The target is a DUF835 domain-containing protein from Thermococcus, possibly one domain of a longer chain. The binder is a nanobody, and its site spans strands bearing both hydrophobic and charged side chains, along with neighbouring helix and loop residues. All structures and binding outcomes here are computed, judged from a predicted interface rather than measured.

Target sequence: MPALKEIAELDSGVVLITGDAKRLVRMYLTEWSRRGKTILIEYIPFQIDGEVYIGSPYEGTSFDAYRIVNPLSRSKAEREKLHRWLARNRDKLILLYEGKYVKDSITRYAIRELIDYLIAYKRETVGFERIDVMRFEDGKIVESRTYVRRR

Starting nanobody: QVQLVESGGGLVQAGDSLRVSCAGSGFFSSMKNMGWFRQAPGKEREFVASISDDGSTNYADSVRGRFTISRDNAESMMYLQMNSLKPEDTAVYYCAANPFPIPDPSDDFYYNYWGQGTQVTVSS

Computed backbone of the complex, before any changes:
């Protein structure tokens, strides 16, 4: 899947991944770590291959890539804080993961202005998955690829 | 580059029919997905109906069987025929469009272009 490989090769940008996509998130953090990126996550990881550090970007910890979990499900104040932080850190690799498909958040519209890629993962039928990879510029979809494959 | 303008809103009685229209400019025929969304005062914007370039349609459960979406690429128009209107249908109606494949045409997150809205008011 060429669009997924393009994202694995990024040096900077904000990537939002939605759906039941923990394996895809782990893949990107592993690949970025293997490329020599210093990875920071907010919470203790379950299982991630490679070197991963735990900490908060607000405490002055240096990093090249950072994973944020449930950005769309947070309080309004926390989303506003995240929005400002993302705007200032466009030179980093930022992975935003929203584990459930979230349909009805007006606040998703504001974060759309700050993401470079969206990967939407969805089960289609028994044994099949759908992966939509969208590239954004200035809050608009400018490129989209759809993959349907056996899991 | 794409501009969308809604029209045809107004004040009607419960049980009446009304058709709202969306006039497009620019690359209207290249839009993969088009849709209608609505927003009542103090509520979040909600999905009403969508139509793809291949003619496939989707409807919110609250309007299924009463509303019909259609699209005329030659005239750069999209329509929403609203029958059996209820006071609960009172809202500003927005048309929206997107030129690319998207995972969910009922999700307003994926639409690039929006009109300014037309008011529909259904009195009891």
């Amino acid at each position: 899947m060429p669009a997924l490989k393009e994202i694995a090769e990024l040096d900077s940008g904000v990537v939002l991944i939605t759906g039941d996509a923990k394996r895809l998130v782990r893949m990107y953090l592993t690949e970025w770590s293997r490329r020599g990126k210093t990875i920071l996550i907010e919470y203790i990881p379950f299982q991630i291959d490679g070197e991963v550090y735990i900490g908060s970007p607000y405490e002055g910890t240096s990093f090249d890539a950072y994973r944020i979990v449930n950005p769309l499900s947070r309080s309004k104040a926390e989303r506003e804080k995240l929005h400002r932080w993302l705007a200032r850190n466009r030179d980093k690799l930022i992975l935003l993961y929203e584990g459930k498909y979230v349909k009805d958040s007006i606040t998703r519209y504001a974060i759309r202005e700050l993401i470079d890629y969206l990967i939407a993962y969805k089960r289609e039928t028994v044994g099949f998955e759908r992966i939509d990879v969208m590239r954004f510029e200035d809050g608009k979809i400018v490129e989209s690829r759809t993959y349907v494959r056996r899991r | 580059q794409v501009q969308l303008v809604e029209s045809g809103g107004g004040l009607v009685q419960a049980g009446d029919s009304l058709r709202v229209s969306c006039a497009g400019s620019g690359f209207f025929s290249s839009m993969k997905n088009m849709g209608w969304f609505r927003q009542a005062p103090g509520k979040e914007r909600e999905f009403v109906a969508s139509i793809s370039d291949d003619g496939s349609t989707n409807y919110a459960d609250s309007v299924r069987g009463r509303f019909t979406i259609s699209r005329d690429n030659a005239e750069s128009m999209m329509y929403l025929q609203m029958n059996s209107l209820k006071p609960e249908d009172t809202a500003v109606y927005y048309c929206a469009a997107n030129p690319f494949p998207i995972p969910d045409p009922s999700d307003d997150f994926y639409y690039n272009y929006w009109g300014q809205g037309t008011q529909v008011t259904v009195s009891s």

Residues are numbered sequentially along each chain, not by an antibody scheme. All substitutions lie in the binder's CDR3 loop. Each variant is compared with the parent, the best design so far.

We begin with Ile102 to Leu and Pro103 to Ile. Ile102 makes a backbone hydrogen bond to target Arg130, while Pro103 rests on target Asp132 and Met134. The variant is predicted to bind far worse. Leu102 has no steady contact, Ile103 trades Met134 for Arg130, and binder Pro101 loses its backbone bond to target Ser144. Proline's rigid ring may help shape this stretch.

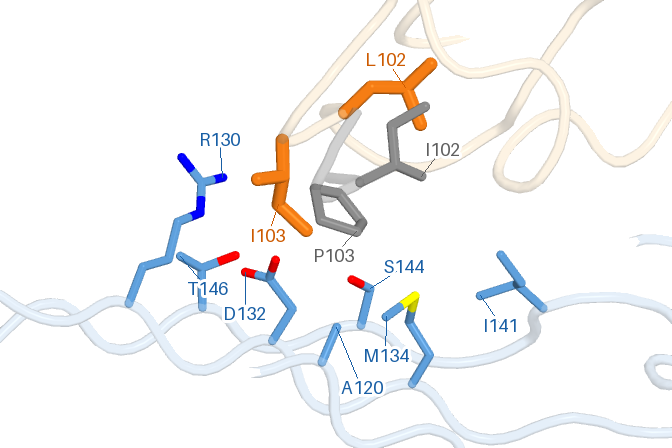
Pro103 to Ile and Ile102 to Leu near target Arg130, Asp132 and Met134, with old side chains gray, new ones orange and target residues blue. Throughout, dashed lines are the polar contacts of just the one model drawn; some don't hold up in repeat predictions, and the text doesn't count them.

Next come Phe100 to Leu, Ile102 to Gln and Tyr110 to Asp. Besides the Ile102 position, these alter two rings: Phe100 lies along target Ile141 to Ser144, and Tyr110 covers target Met134 and Ile141. A much weaker binder is expected. No reliable placement emerges, perhaps because too much hydrophobic surface is gone.

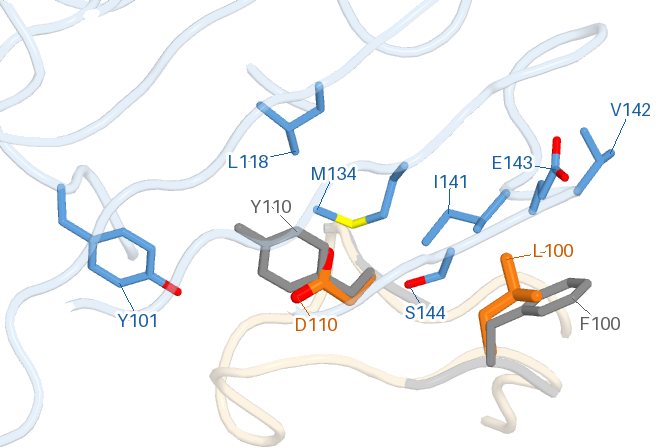
Phe100 to Leu and Tyr110 to Asp, overlaid on the parent's pose near target Met134 and Ile141.

Asp108 to Glu lengthens a residue that grazes target Arg108, Tyr109 and Arg112, while Tyr110 to Val shrinks the side chain over Met134. Predicted binding is far worse, and the complex is uncertain. Valine may be too short to replace the ring.

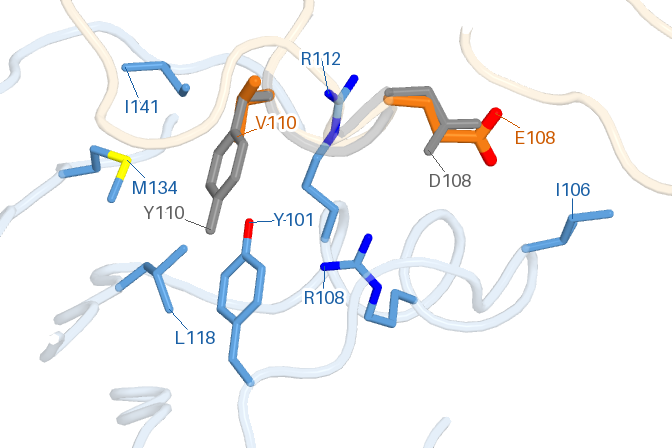
Tyr110 to Val and Asp108 to Glu on the parent's pose, with target Arg108, Arg112 and Met134.

Asn98 to Tyr is paired with Asp104 to Thr. Asn98 only brushes target Ile141, and binder Asp104 has no steady partner. This variant is expected to be much weaker and has no dependable pose. Such sparse original contacts do not explain the loss.

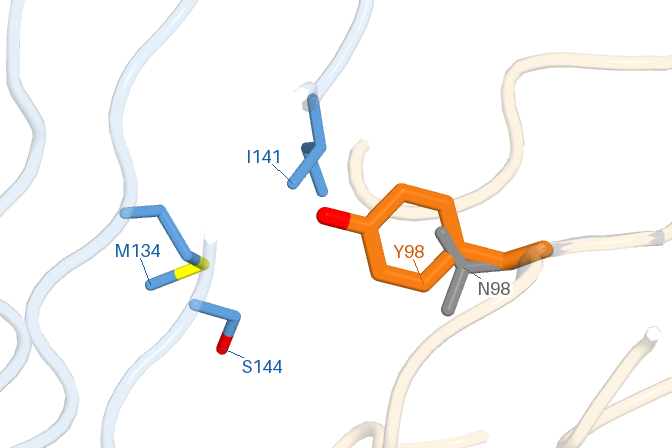
Asn98 to Tyr on the parent's pose, near target Met134 and Ile141.

Another variant combines Ile102 to Trp, Ser106 to Tyr and Asp107 to Trp. Ile102 bonds to target Arg130, Ser106 has no regular contact, and Asp107 forms a salt bridge with target Arg108. It is predicted to bind much worse. The model cannot place it confidently, possibly because the bulky rings distort the loop.

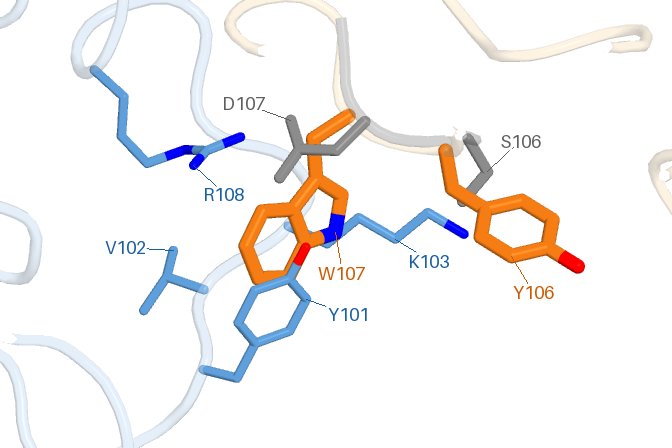
Asp107 to Trp and Ser106 to Tyr on the parent's pose, near target Lys103 and Arg108.

Phe100 to Leu returns with Tyr110 to Lys, again replacing both rings beside target Ile141. The prediction is a far weaker binder. The pose shifts, and Leu100 reaches only target Ile141 and Val142. Lys110 pairs with target Asp132 but sits near the like charge of Arg130, and binder Pro101 and Ile102 lose their backbone bonds. New salt bridges apparently cannot make up for the original fit.

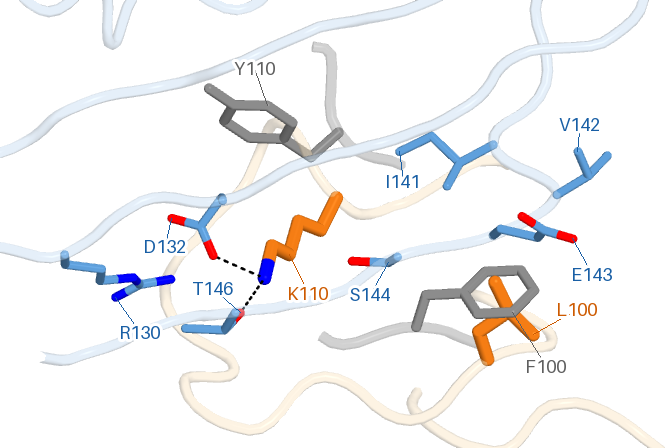
Tyr110 to Lys and Phe100 to Leu, with target Arg130, Asp132 and Ile141.

Phe109 to Trp enlarges a residue that nestles against target Arg108, Arg112, Leu118 and Phe136, its backbone bonded to Arg112. This alone is predicted to make binding far worse. No convincing pose remains, suggesting that the space cannot take a double ring.

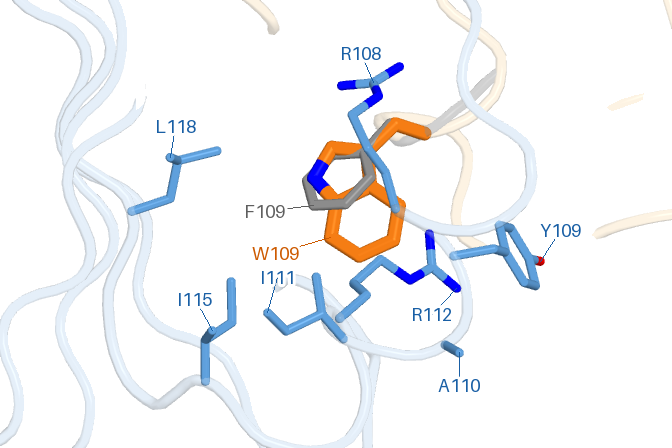
Phe109 to Trp on the parent's pose, among target Arg108, Arg112 and Leu118.

Asn112 to Asp alters a residue that lies against target Lys140 and Ile141 and hydrogen-bonds to the Ile141 backbone. A much weaker binder is expected, with no settled placement. Aspartate has nearly the same shape but cannot donate a side-chain hydrogen bond, which probably matters here.

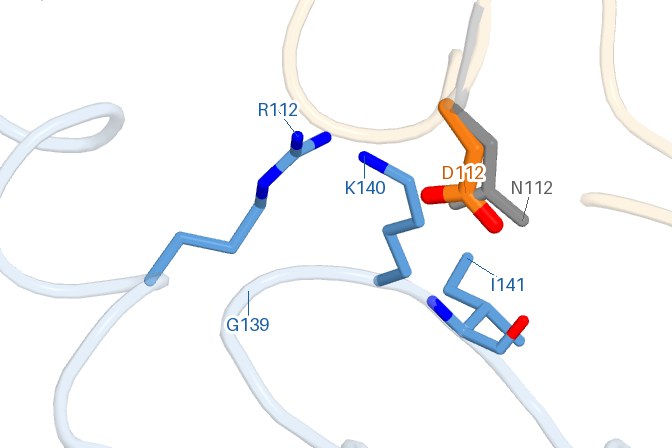
Asn112 to Asp on the parent's pose, beside target Lys140 and Ile141.

Asp107 to Asn neutralizes the partner of target Arg108, and Phe109 to Tyr adds a hydroxyl to the ring by target Leu118 and Phe136. The pair is predicted to bind worse. The salt bridge becomes a hydrogen bond, and Tyr109 loses Phe136. The hydroxyl may suit this hydrophobic spot poorly, though either substitution could contribute.

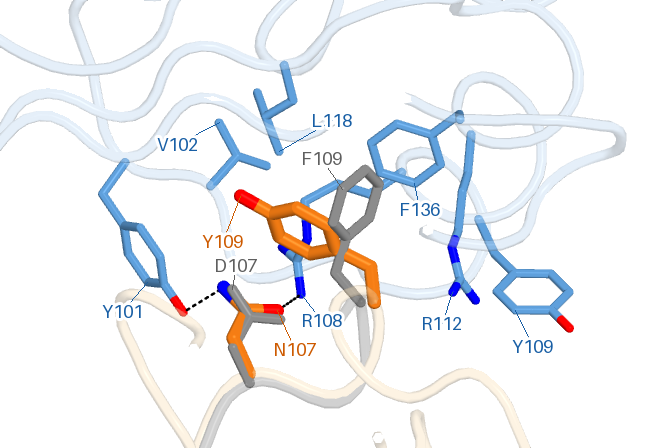
Phe109 to Tyr and Asp107 to Asn, with target Arg108, Leu118 and Phe136.

Asp108 to Glu, Phe109 to Ser and Tyr110 to Glu together change a lightly touching acid and the rings over target Leu118 and Met134. Binding is predicted to be far worse, with no trustworthy pose. Polar side chains are probably poor cover for that patch.

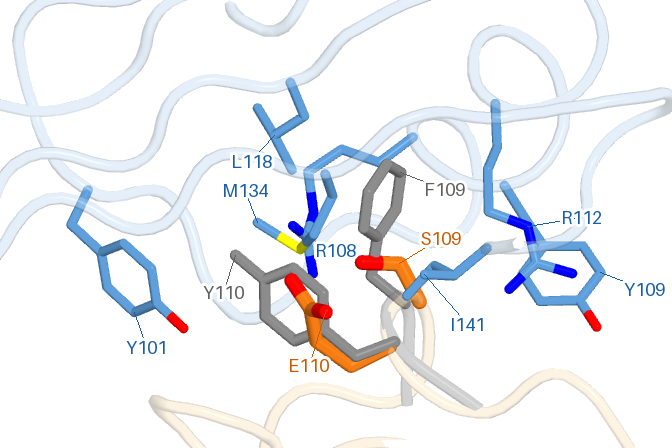
Phe109 to Ser and Tyr110 to Glu on the parent's pose, near target Leu118 and Met134.

Ile102 to Leu now appears alone, at the position whose backbone bonds to target Arg130. It is expected to be a weaker binder. Leu102 merely grazes Arg130, and the bond from binder Pro101 to target Ser144 disappears, so side-chain branching may influence the loop's shape. The larger loss with Pro103 to Ile suggests that the proline matters too.

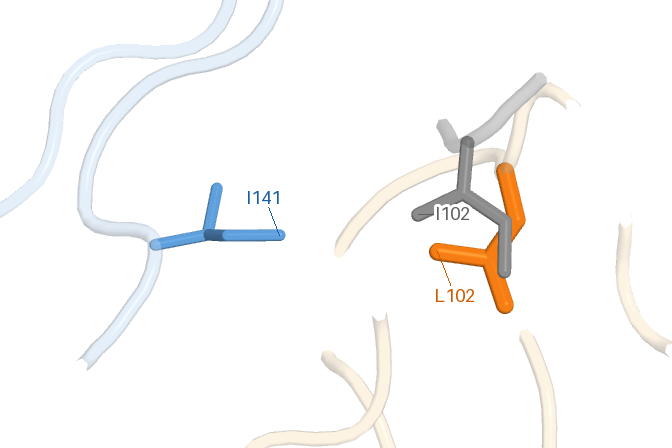
Ile102 to Leu, with target Ile141.

Asp107 to Gln and Asp108 to Met remove two charges, one paired with target Arg108 and one barely engaged. This variant is predicted to bind better and becomes the parent. Gln107 rests on target Asp104, while Met108 bonds to that residue through its backbone and packs against target Asp104, Ser105, Ile106 and Tyr109. Binder Phe109 also gains a backbone bond to Asp104. Added packing, and less negative charge near a target acid, plausibly outweigh the lost salt bridge.

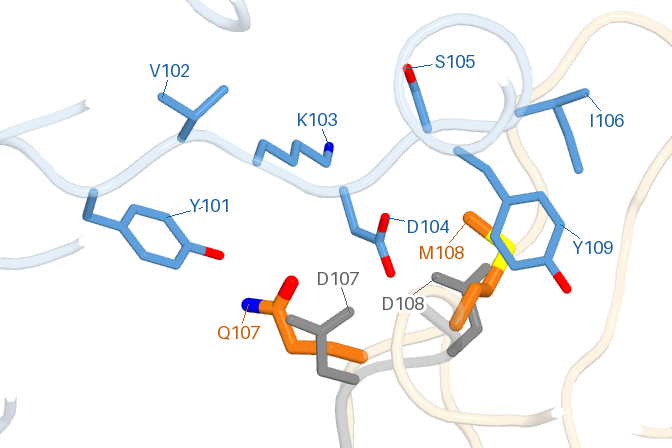
Asp108 to Met and Asp107 to Gln, beside target Asp104, Ser105, Ile106 and Tyr109.

On this parent, Asn98 to Ile changes the residue that just reaches target Ile141. A stronger binder is expected, and the substitution is carried forward. Ile98 now packs against Ile141, where a compact hydrophobic side chain seems to fit better than an amide or, perhaps, the earlier tyrosine.

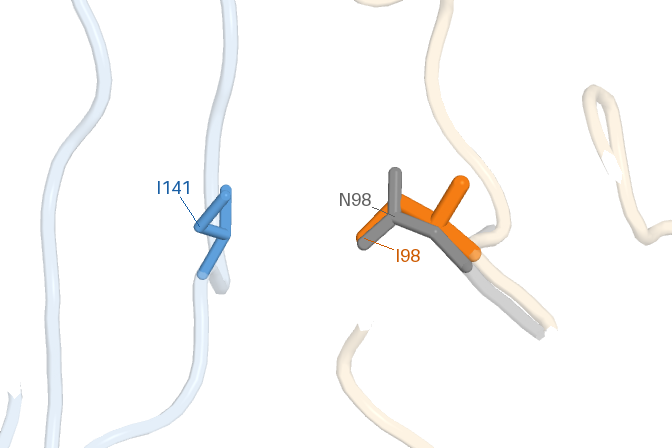
Asn98 to Ile, next to target Ile141.

Ile102 to Leu is then combined with Phe109 to Gln. Ile102 bonds to target Arg130, and Phe109 contacts target Tyr109, Arg112, Leu118 and Phe136. The result is predicted to bind far worse. Leu102 keeps its bond this time, but Gln109 leaves Leu118 and Phe136 to hydrogen-bond with target Tyr101, Ser105 and Ile106. Those bonds likely fail to repay the lost hydrophobic packing.

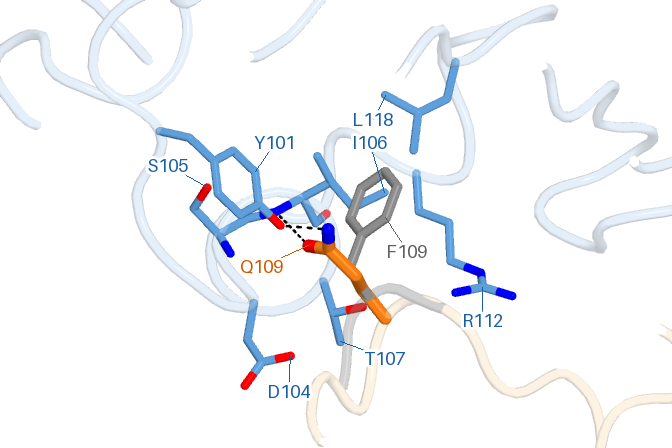
Phe109 to Gln, with target Tyr101, Ser105, Ile106 and Leu118.

Phe100 to Tyr, Phe109 to Ile and Tyr110 to Phe change the rings that lie, respectively, along target Ile141 to Ser144, against Arg112 and Leu118, and over Leu118 and Met134. The trio is expected to be a stronger binder and becomes the parent. Tyr100 adds a hydrogen bond to the target Val142 backbone, Ile109 retains Arg112 and Leu118, and Phe110 also reaches target Ala120. Hydroxyl placement may now match the surface better, but no single substitution can be credited.

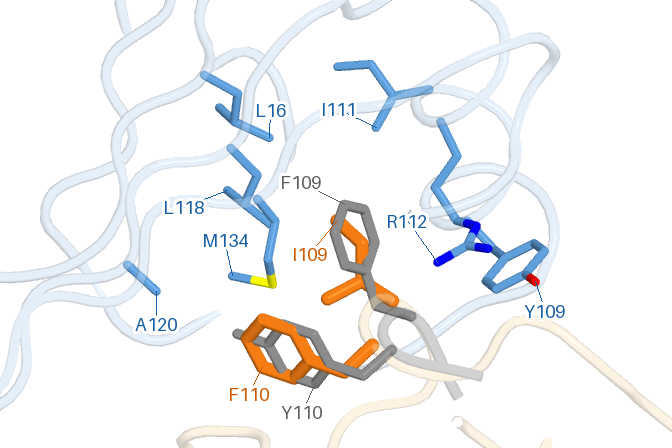
Phe109 to Ile and Tyr110 to Phe, with target Arg112, Leu118, Ala120 and Met134.

Tyr100 to Lys and Tyr111 to Met replace the ring along target Ile141 to Ser144 and a residue whose backbone bonds to target Tyr109 and Arg112. Far worse binding is predicted, and the placement becomes unreliable. A flexible, charged lysine probably cannot cover the strand as a ring does.

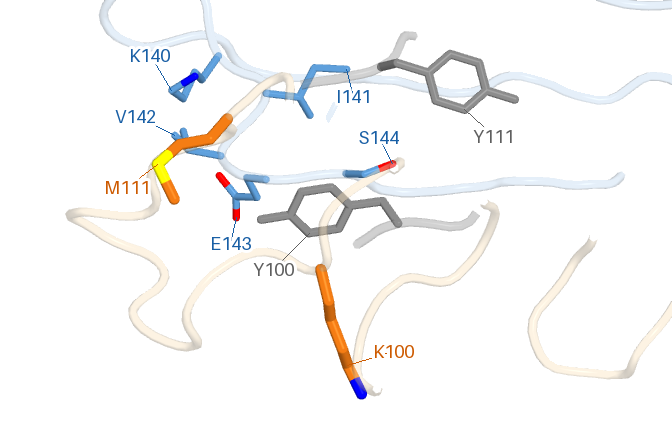
Tyr100 to Lys and Tyr111 to Met on the parent's pose, near target Lys140 to Ser144.

The best design therefore carries Ile98, Tyr100, Gln107, Met108, Ile109 and Phe110. Its modelled interface is confident, and it is predicted to bind far better than the starting nanobody.

Final sequence: QVQLVESGGGLVQAGDSLRVSCAGSGFFSSMKNMGWFRQAPGKEREFVASISDDGSTNYADSVRGRFTISRDNAESMMYLQMNSLKPEDTAVYYCAAIPYPIPDPSQMIFYNYWGQGTQVTVSS

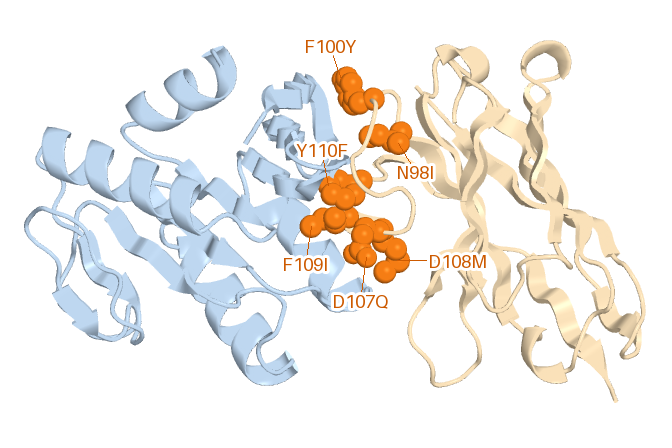
The final complex, with the target pale blue, the binder pale orange and side chains that differ from the start as orange spheres.

For this target, the predictions favor a CDR3 that covers hydrophobic strand residues and hydrogen-bonds to the backbone around them. That means a compact hydrophobe at binder position 98 against target Ile141, an aromatic ring at 100 along Ile141 to Ser144, a nonpolar residue no larger than phenylalanine at 109 against Leu118, and a ring at 110 over Leu118, Ala120 and Met134. Neutral Gln107 and Met108 are favored as a pair near target Asp104. Binder Ile102, Pro103 and the hydrogen-bond donor Asn112 are best kept. The predictions argue against charge at 100, 110 or 112, tryptophan or polar residues at 109, and giving up hydrophobic packing to gain salt bridges or hydrogen bonds.